Researcher: The target is the outer membrane lipoprotein Blc: MKNRYIIPILIGAGIGFALYSCGGGIPKNAKAVTNFDSAKYLGKWYEIARLDYKWERDLDNVTAEYSLNEDKTIKVDNKGYNVKKDKWEQSVGKARFVKKDNIGMLKVSFFGPFYSGYNVVAIDPDYKYALVAGESLKYMWILSREKTIPESIKADFLIKAQEIGYNVTDLVWVKHDKAN

The starting minibinder is: GVEEILARARRYLLENMPRMDALEMMRYAHQVAAQLQREGLSKAEARRRFSAVAEDALEELASQ

A model of the two together, with the target as the first chain:
């Protein structure tokens, strides 16, 4: 049974789940925070840093805005300035909790049945700074309510990211020089 | 045309989908949907047509 996949099929969504089951939607050594308060997480976040896996390489001034939909899912409104195309780009998606809504383990879709892991693995008590692990070691984000982040928080997040297995020297530190 | 775009997408997915993560898949989906819209489909119809092809490809891969 070499190179065959066992793919659990969801109605209309199997591809995302198949890719997810190989990585489980969270890096092996990452743990989503408990006692997560989704209401406090809503609102606007600036992207301070990312791992730039081929898809976001041209974006700066990146923000994410989270709001609650009537069906209790979370609207994801991502915006960034594409420096190559010289224009703003926007992606609107939907996030759902993977487990209970007090565990910071979510999945996000920007297209139909496909979901990618979104895991809050560190957050300060005032919900001003967050470390997010994607579905694998290809993706991570450092988010802040402001366009900057205190050095002590940054240092703590970088240590945590390294413990999870991220190559933090590959991080892109996002420029925020526009009025968004 | 539309059918040629969808046939190419199906082949691409059958060959590559086991090695694509969800973010890669979502970007590919937007590329195909954009091609379909240039052929005259609405955004909603382009998304529906791509999703159907992706589900068909997944079902075939899952049956192996």
């Amino acid at each position: 049974m070499k190179n065959r996949y066992i793919i659990p099929i969801l109605i209309g969504a199997g591809i995302g789940f198949a890719l997810y089951s190989c990585g489980g939607g969270i890096p092996k050594n990452a743990k989503a925070v408990t006692n997560f308060d989704s209401a406090k997480y809503l609102g606007k976040w600036y992207e301070i840093a990312r791992l730039d896996y081929k898809w976001e390489r041209d974006l700066d001034n990146v923000t994410a805005e989270y709001s609650l939909n009537e069906d209790k899912t979370i609207k994801v409104d991502n915006k960034g300035y594409n420096v190559k195309k010289d224009k703003w780009e926007q992606s609107v998606g939907k996030a759902r909790f993977v487990k209970k809504d007090n565990i910071g383990m979510l999945k996000v879709s920007f297209f139909g049945p496909f979901y990618s892991g979104y895991n809050v693995v560190a957050i300060d008590p005032d919900y001003k700074y967050a470390l997010v692990a994607g579905e694998s070691l290809k993706y991570m984000w450092i988010l802040s309510r402001e366009k900057t982040i205190p050095e002590s928080i940054k240092a703590d997040f970088l240590i945590k990211a390294q413990e999870i297995g991220y190559n933090v020297t590959d991080l892109v530190w996002v420029k925020h020089d526009k009025a968004n | 045309g539309v059918e040629e775009i969808l046939a190419r997408a199906r082949r691409y997915l059958l060959e590559n989908m086991p090695r694509m993560d969800a973010l890669e898949m979502m970007r590919y989906a937007h590329q195909v949907a954009a091609q379909l819209q240039r052929e005259g489909l609405s955004k909603a119809e382009a998304r529906r047509r791509f999703s159907a092809v992706a589900e068909d490809a997944l079902e075939e891969l899952a049956s192996q």

Modeller: Every structure and binding outcome here is predicted, and none is measured.

Researcher: The first variant changes binder Ala22 to Ile and Leu58 to Val. Ala22 grazes target Tyr115 and Glu135, and Leu58 grazes target Gly14. What happens to the interaction?

Modeller: It is predicted to loosen, so the starting design remains the incumbent. No reliable bound arrangement emerges. Isoleucine may crowd position 22, but the two changes cannot be judged separately.

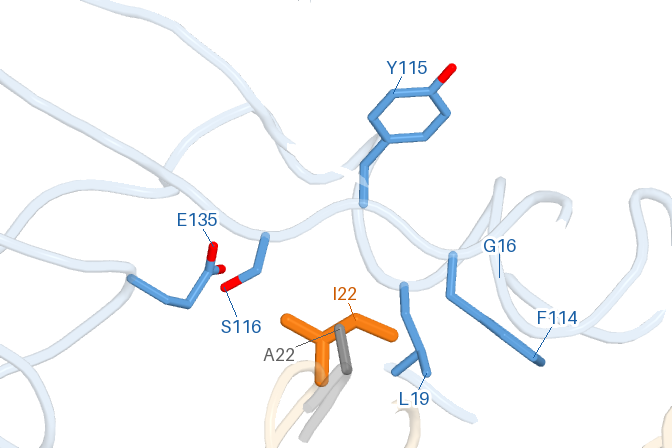
Binder Ala22 to Ile, with the old side chain gray, the new one orange, and target residues including Tyr115, Ser116 and Glu135 blue. These views use one predicted model apiece and draw its polar contacts as dashes; only those that persist from model to model count as bonds in the text.

Researcher: Binder Asp21 forms a salt bridge with target Lys138, hydrogen-bonds to Tyr139 and lies against the like-charged Glu135. If the incumbent acquires Asp21 to Asn, which way does binding move?

Modeller: Downward, the prediction says, and the binder has no dependable placement. Removing the charge should ease repulsion from Glu135, but giving up the salt bridge probably costs more.

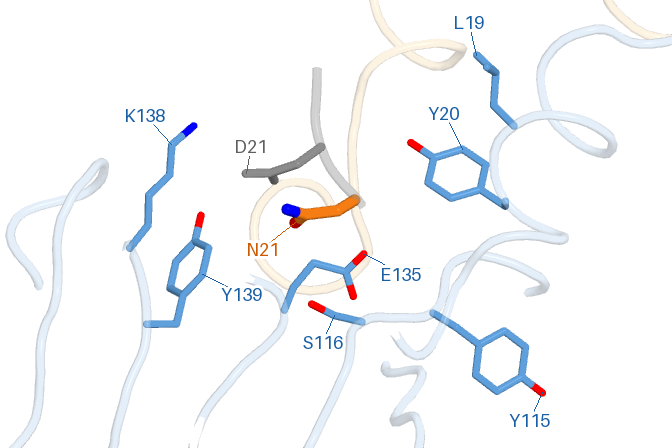
Binder Asp21 to Asn, near target Glu135, Lys138 and Tyr139.

Researcher: Binder Met17, in a loop, has no consistent target contact. In which direction does Met17 to Ala push binding?

Modeller: Upward, as modelled, making this the incumbent. Ala17 only brushes target Tyr20, but the binder resettles: its Met25 meets Tyr20, its Leu58 meets target Gly16 and Tyr20, and its Asp21 eases off target Glu135. The benefit seems indirect, perhaps from a less bulky loop.

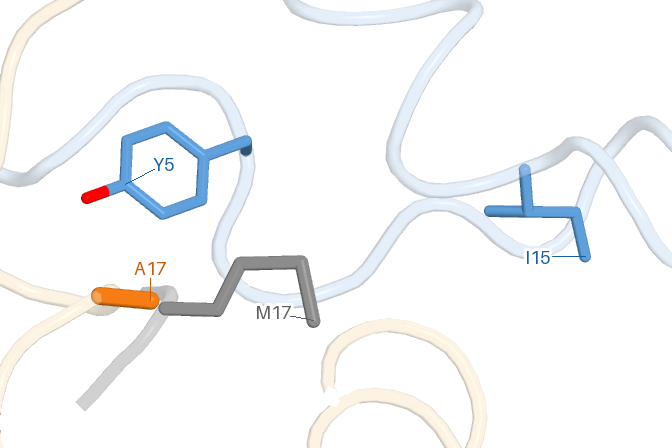
Binder Met17 to Ala, with target Tyr5 and Ile15.

Researcher: Met25, in the binder's second helix, rests on target Tyr20 and Phe114. Is Met25 to Leu an upgrade?

Modeller: No, it is a predicted sideways move, and methionine stays. Leucine keeps both aromatic partners, which suggests either hydrophobic side chain serves. The binder moves, and its Met20 loses a backbone hydrogen bond to Tyr20, while its Arg27 loses both a salt bridge to target Asp52 and a repulsive approach to Arg57.

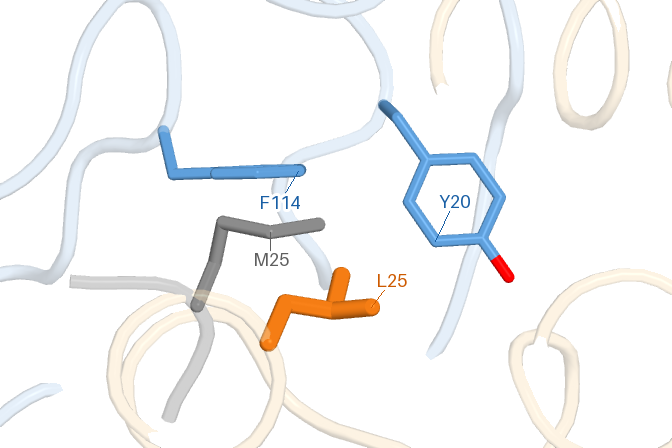
Binder Met25 to Leu, beside target Tyr20 and Phe114.

Researcher: Glu55, in the binder's third helix, lies against target Phe17. Would one anticipate weaker binding from Glu55 to Arg?

Modeller: No, comparable binding is expected, and the incumbent stands. Arginine leans on target Tyr20 instead. Binder Glu24 gains contact with target Tyr53, while binder Met20 and Met25 lose their links to Tyr20. The sign of the charge at position 55 seems to matter little.

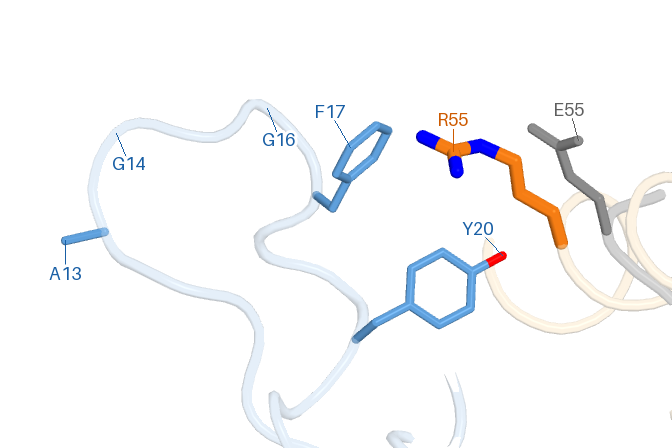
Binder Glu55 to Arg, with target Phe17 and Tyr20.

Researcher: Binder Phe50, in the same helix, sits against target Phe111. Is Phe50 to Met expected to keep, gain or lose binding?

Modeller: It is expected to gain a great deal, and becomes the incumbent. Met50 still meets Phe111, now joined by binder Ala33. Binder Met26 reaches target Trp55, and the backbone of binder Ala22 hydrogen-bonds to target Glu135. A flexible chain replacing a rigid ring may let the helices seat better around Phe111.

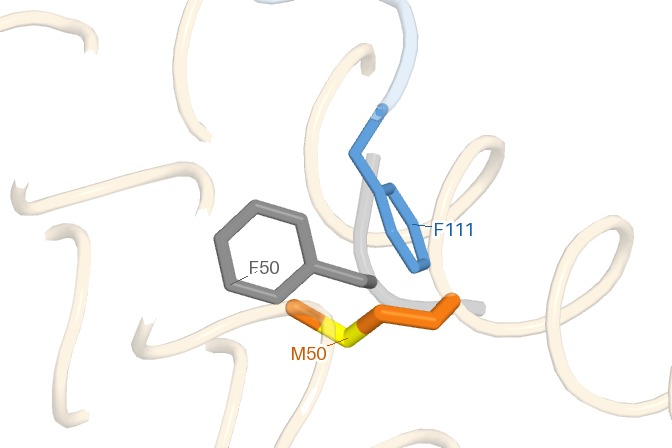
Binder Phe50 to Met, beside target Phe111.

Researcher: Binder Leu58, further along that helix, now touches target Phe17, Pro113 and Phe114. What does Leu58 to Ile do to the interaction?

Modeller: Nothing notable in the prediction, so leucine stays. Isoleucine retains only Phe114, and binder Met26 slips off target Trp55. The contacts do not explain why these losses cost so little.

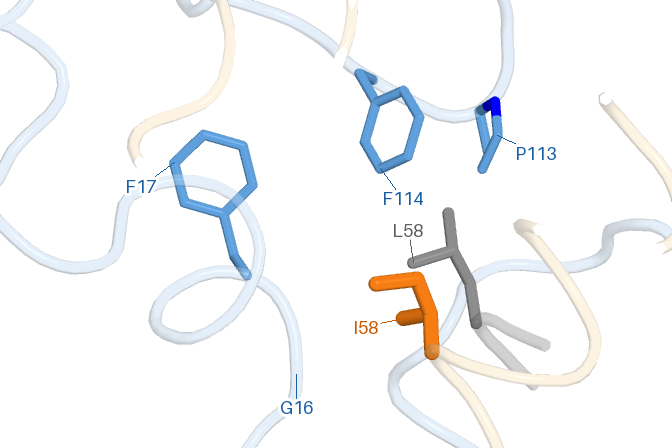
Binder Leu58 to Ile, with target Phe17, Pro113 and Phe114.

Researcher: The binder's loop residue Pro18 has no lasting partner, and its third-helix Ser51 skims target Phe111, Gly112 and Pro113. With Pro18 to Met and Ser51 to Leu, where would binding go?

Modeller: Sharply downward, by prediction. Met18 reaches target Pro8, and Leu51 only grazes Phe111 and Pro113. Binder Ala22 loses its hydrogen bond, and binder Ala33 leaves Phe111. A looser loop or extra bulk at position 51 could be unseating the helices.

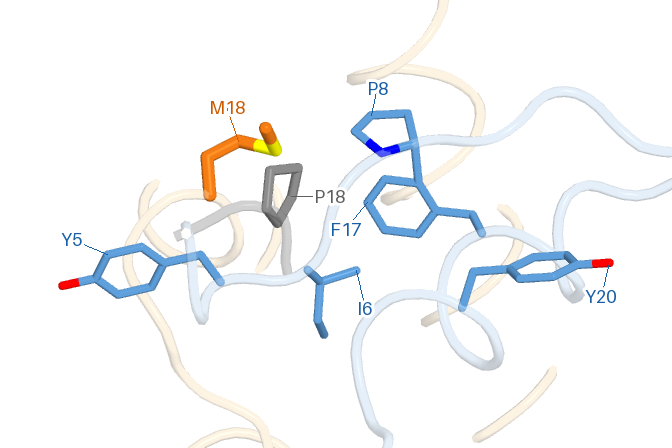
Binder Pro18 to Met, with target Tyr5, Ile6 and Pro8.

Researcher: Back at binder Leu58, against target Phe17, Pro113 and Phe114, which way does Leu58 to Tyr push binding?

Modeller: Far down, as computed. Tyrosine keeps both phenylalanines and reaches target Ile6, but both it and binder Ala54 part from Pro113, and binder Ala22 loses its hydrogen bond. Since isoleucine is tolerated, the large ring probably forces a poorer fit.

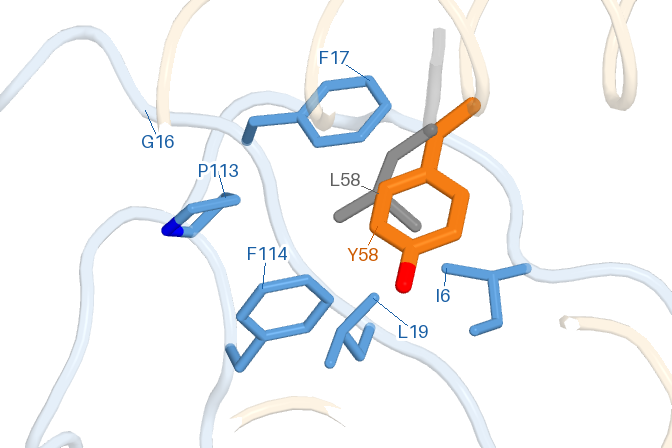
Binder Leu58 to Tyr, among target Ile6, Phe17, Pro113 and Phe114.

Researcher: Binder Ala17 now lacks a regular partner, while Ala29, in the binder's second helix, touches target Phe111. Is Ala17 to Leu with Ala29 to Ile an upgrade?

Modeller: No, it is a large predicted downgrade, with no trustworthy model of the complex. Leucine returns bulk to the loop, and isoleucine may crowd Phe111. Either or both could be responsible.

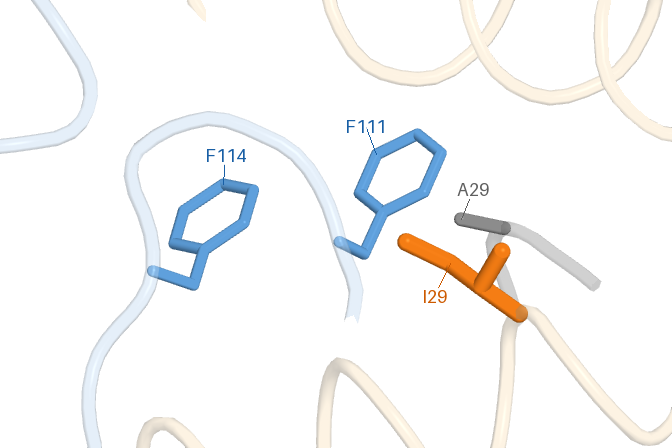
Binder Ala29 to Ile, beside target Phe111 and Phe114.

Researcher: Binder Met50 rests on target Phe111. Should one anticipate weaker binding from Met50 to Leu?

Modeller: Yes, much weaker binding is expected. Leucine still touches Phe111, but the binder repositions, breaking its Glu24 salt bridge to target Lys138 and its Met26 contact with target Trp55. With both leucine and phenylalanine trailing methionine, the site appears to favor a slender, unbranched chain.

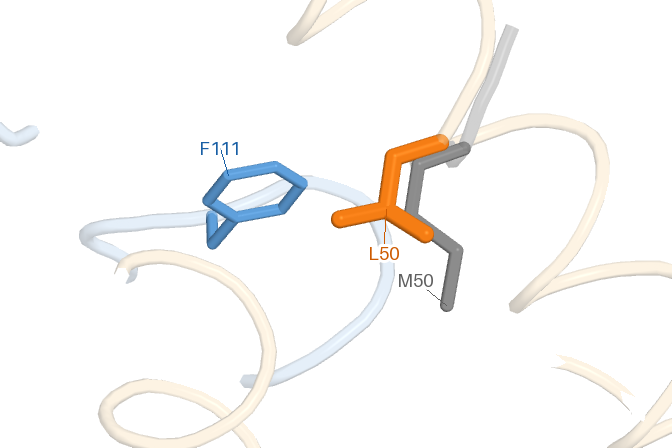
Binder Met50 to Leu, beside target Phe111.

Researcher: In the second helix, binder Ala22 touches target Ser116 and bonds through its backbone to Glu135, while binder Met25 meets target Phe17 and Phe114. Does Ala22 to Gly with Met25 to Leu keep, gain or lose binding?

Modeller: A gain is predicted, and both changes enter the incumbent. Gly22 keeps the hydrogen bond and Leu25 keeps Phe114. Binder Leu13 and Ala29 also close on Phe114, and binder Asp21 touches Glu135 again. Met25 to Leu alone is neutral on an earlier incumbent, hinting that glycine allows a closer approach, though the two may act together.

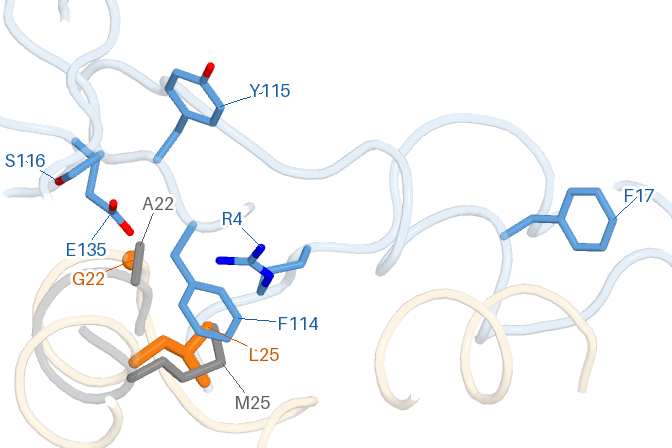
Binder Ala22 to Gly and Met25 to Leu, with target Phe17, Phe114, Ser116 and Glu135.

Researcher: In the third helix, binder Ala54 sits on target Pro113 and Phe114, and binder Leu61 brushes target Phe17. What do Ala54 to Ile and Leu61 to Lys do to the interaction?

Modeller: They greatly loosen the modelled interaction. Ile54 adds target Phe111 to its partners, and Lys61 finds no stable contact. Binder Leu13 and Ala29 lose Phe114, and binder Glu55 loses Pro113. Isoleucine may act as a wedge, although its effect is not separated from the lysine's.

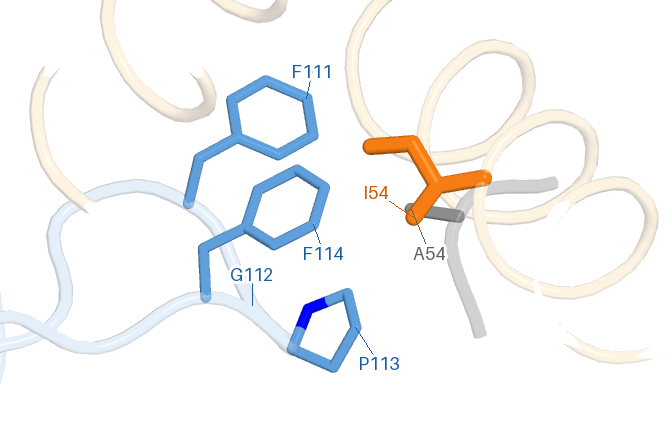
Binder Ala54 to Ile, with target Phe111, Pro113 and Phe114.

Researcher: Binder Leu25 lies against target Phe114. Suppose the incumbent takes Leu25 to Val: where does binding move?

Modeller: Downward, according to the prediction. Valine still reaches Phe114, but the binder shifts and its Ala29 loses that ring. Valine is shorter than leucine or methionine and less suited to a helix, which may explain the drop.

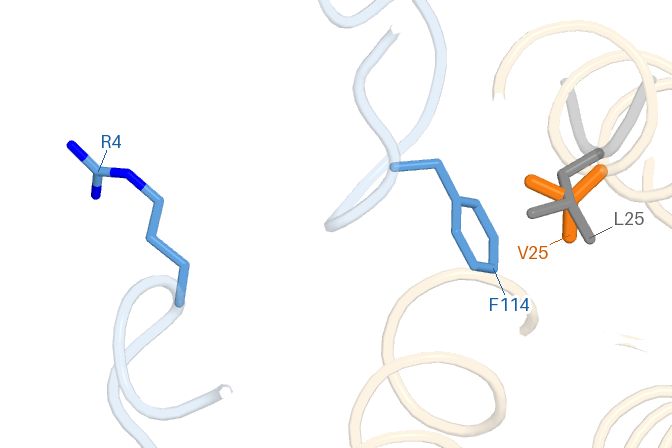
Binder Leu25 to Val, with target Arg4 and Phe114.

Researcher: Leu13, in the binder's first helix, also touches target Phe114. In which direction does Leu13 to Ile push binding?

Modeller: Predicted binding stays put, and so does the incumbent. Isoleucine makes only glancing contact with Phe114, suggesting that position 13 plays a supporting part.

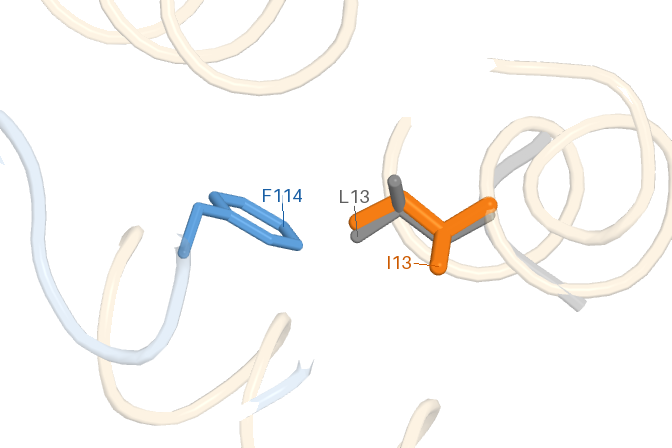
Binder Leu13 to Ile, beside target Phe114.

Researcher: Binder Pro18 still has no persistent contact. Is Pro18 to Ile an upgrade?

Modeller: No, the computed result is level, and proline stays. Ile18 brushes target Leu19, and binder Leu58 picks up target Tyr20. Proline seems dispensable, which casts suspicion on Ser51 to Leu in the earlier pair without proving it responsible.

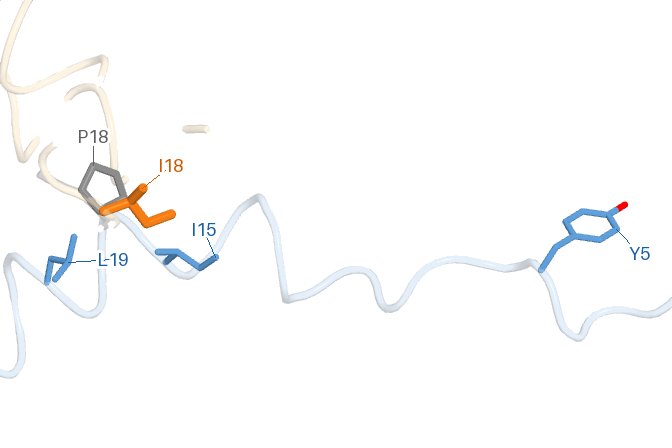
Binder Pro18 to Ile, with target Tyr5, Ile15 and Leu19.

Researcher: Binder Ala29 touches both target Phe111 and Phe114. Would one anticipate Ala29 to Met binding less well?

Modeller: Yes, far weaker binding is predicted. Methionine meets both rings, and binder Ser51 gains a hydrogen bond to the backbone of target Gly112. However, binder Leu13 loses Phe114, and binder Met26 loses target Ser116. The longer chain probably takes up room that the rings need.

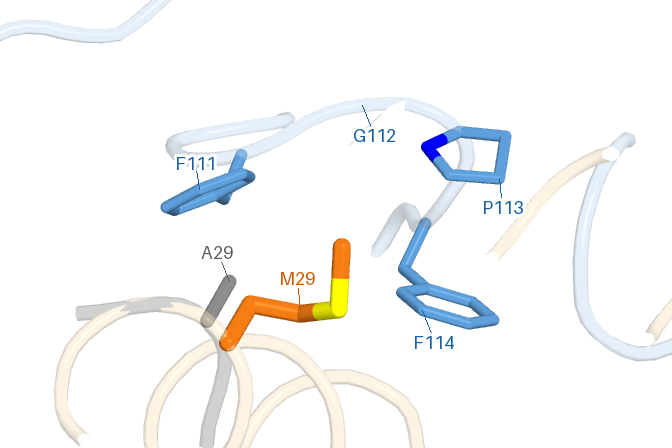
Binder Ala29 to Met, with target Phe111, Gly112 and Phe114.

Researcher: Which design comes out best overall?

Modeller: The one carrying Met17 to Ala, Phe50 to Met, Ala22 to Gly and Met25 to Leu. It is predicted to bind far better than the start, with a confidently modelled interface. Its sequence is: GVEEILARARRYLLENAPRMDGLELMRYAHQVAAQLQREGLSKAEARRRMSAVAEDALEELASQ

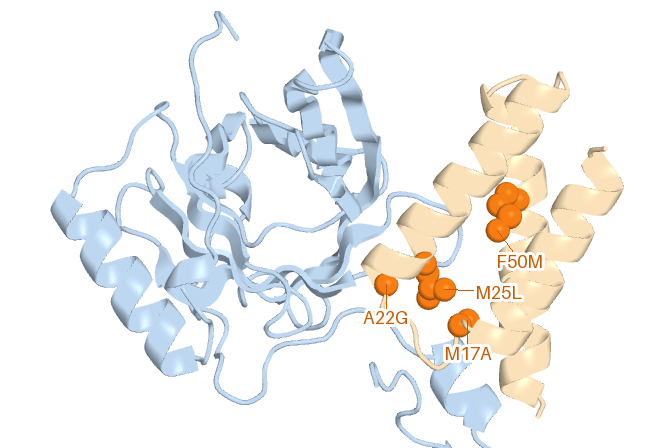
The final complex, with the target pale blue, the binder pale orange and side chains that differ from the start as orange spheres.

Researcher: What does this target want from a binder?

Modeller: The predictions favor a hydrophobic cradle with room for target Phe111, Pro113 and Phe114. On the binder, that means flexible methionine at 50, small alanines at 29 and 54, and leucine-sized chains at 25 and 58. Binder Met26, never varied, spans target Trp55 and much of the stretch from Ser109 to Ser116, flanked by binder Leu23 and His30.

At the polar edge, they favor acidic Asp21 and Glu24 facing target Lys138, and a tiny residue at 22 whose backbone can reach target Glu135. Alanine is preferred at binder position 17, while 13, 18 and 55 show some tolerance.

They argue against neutralizing binder Asp21, shortening 25 to valine, enlarging 29, putting leucine or phenylalanine at 50, or putting tyrosine at 58. Added bulk at 22, 51 and 54 also looks best avoided, though that rests only on paired changes.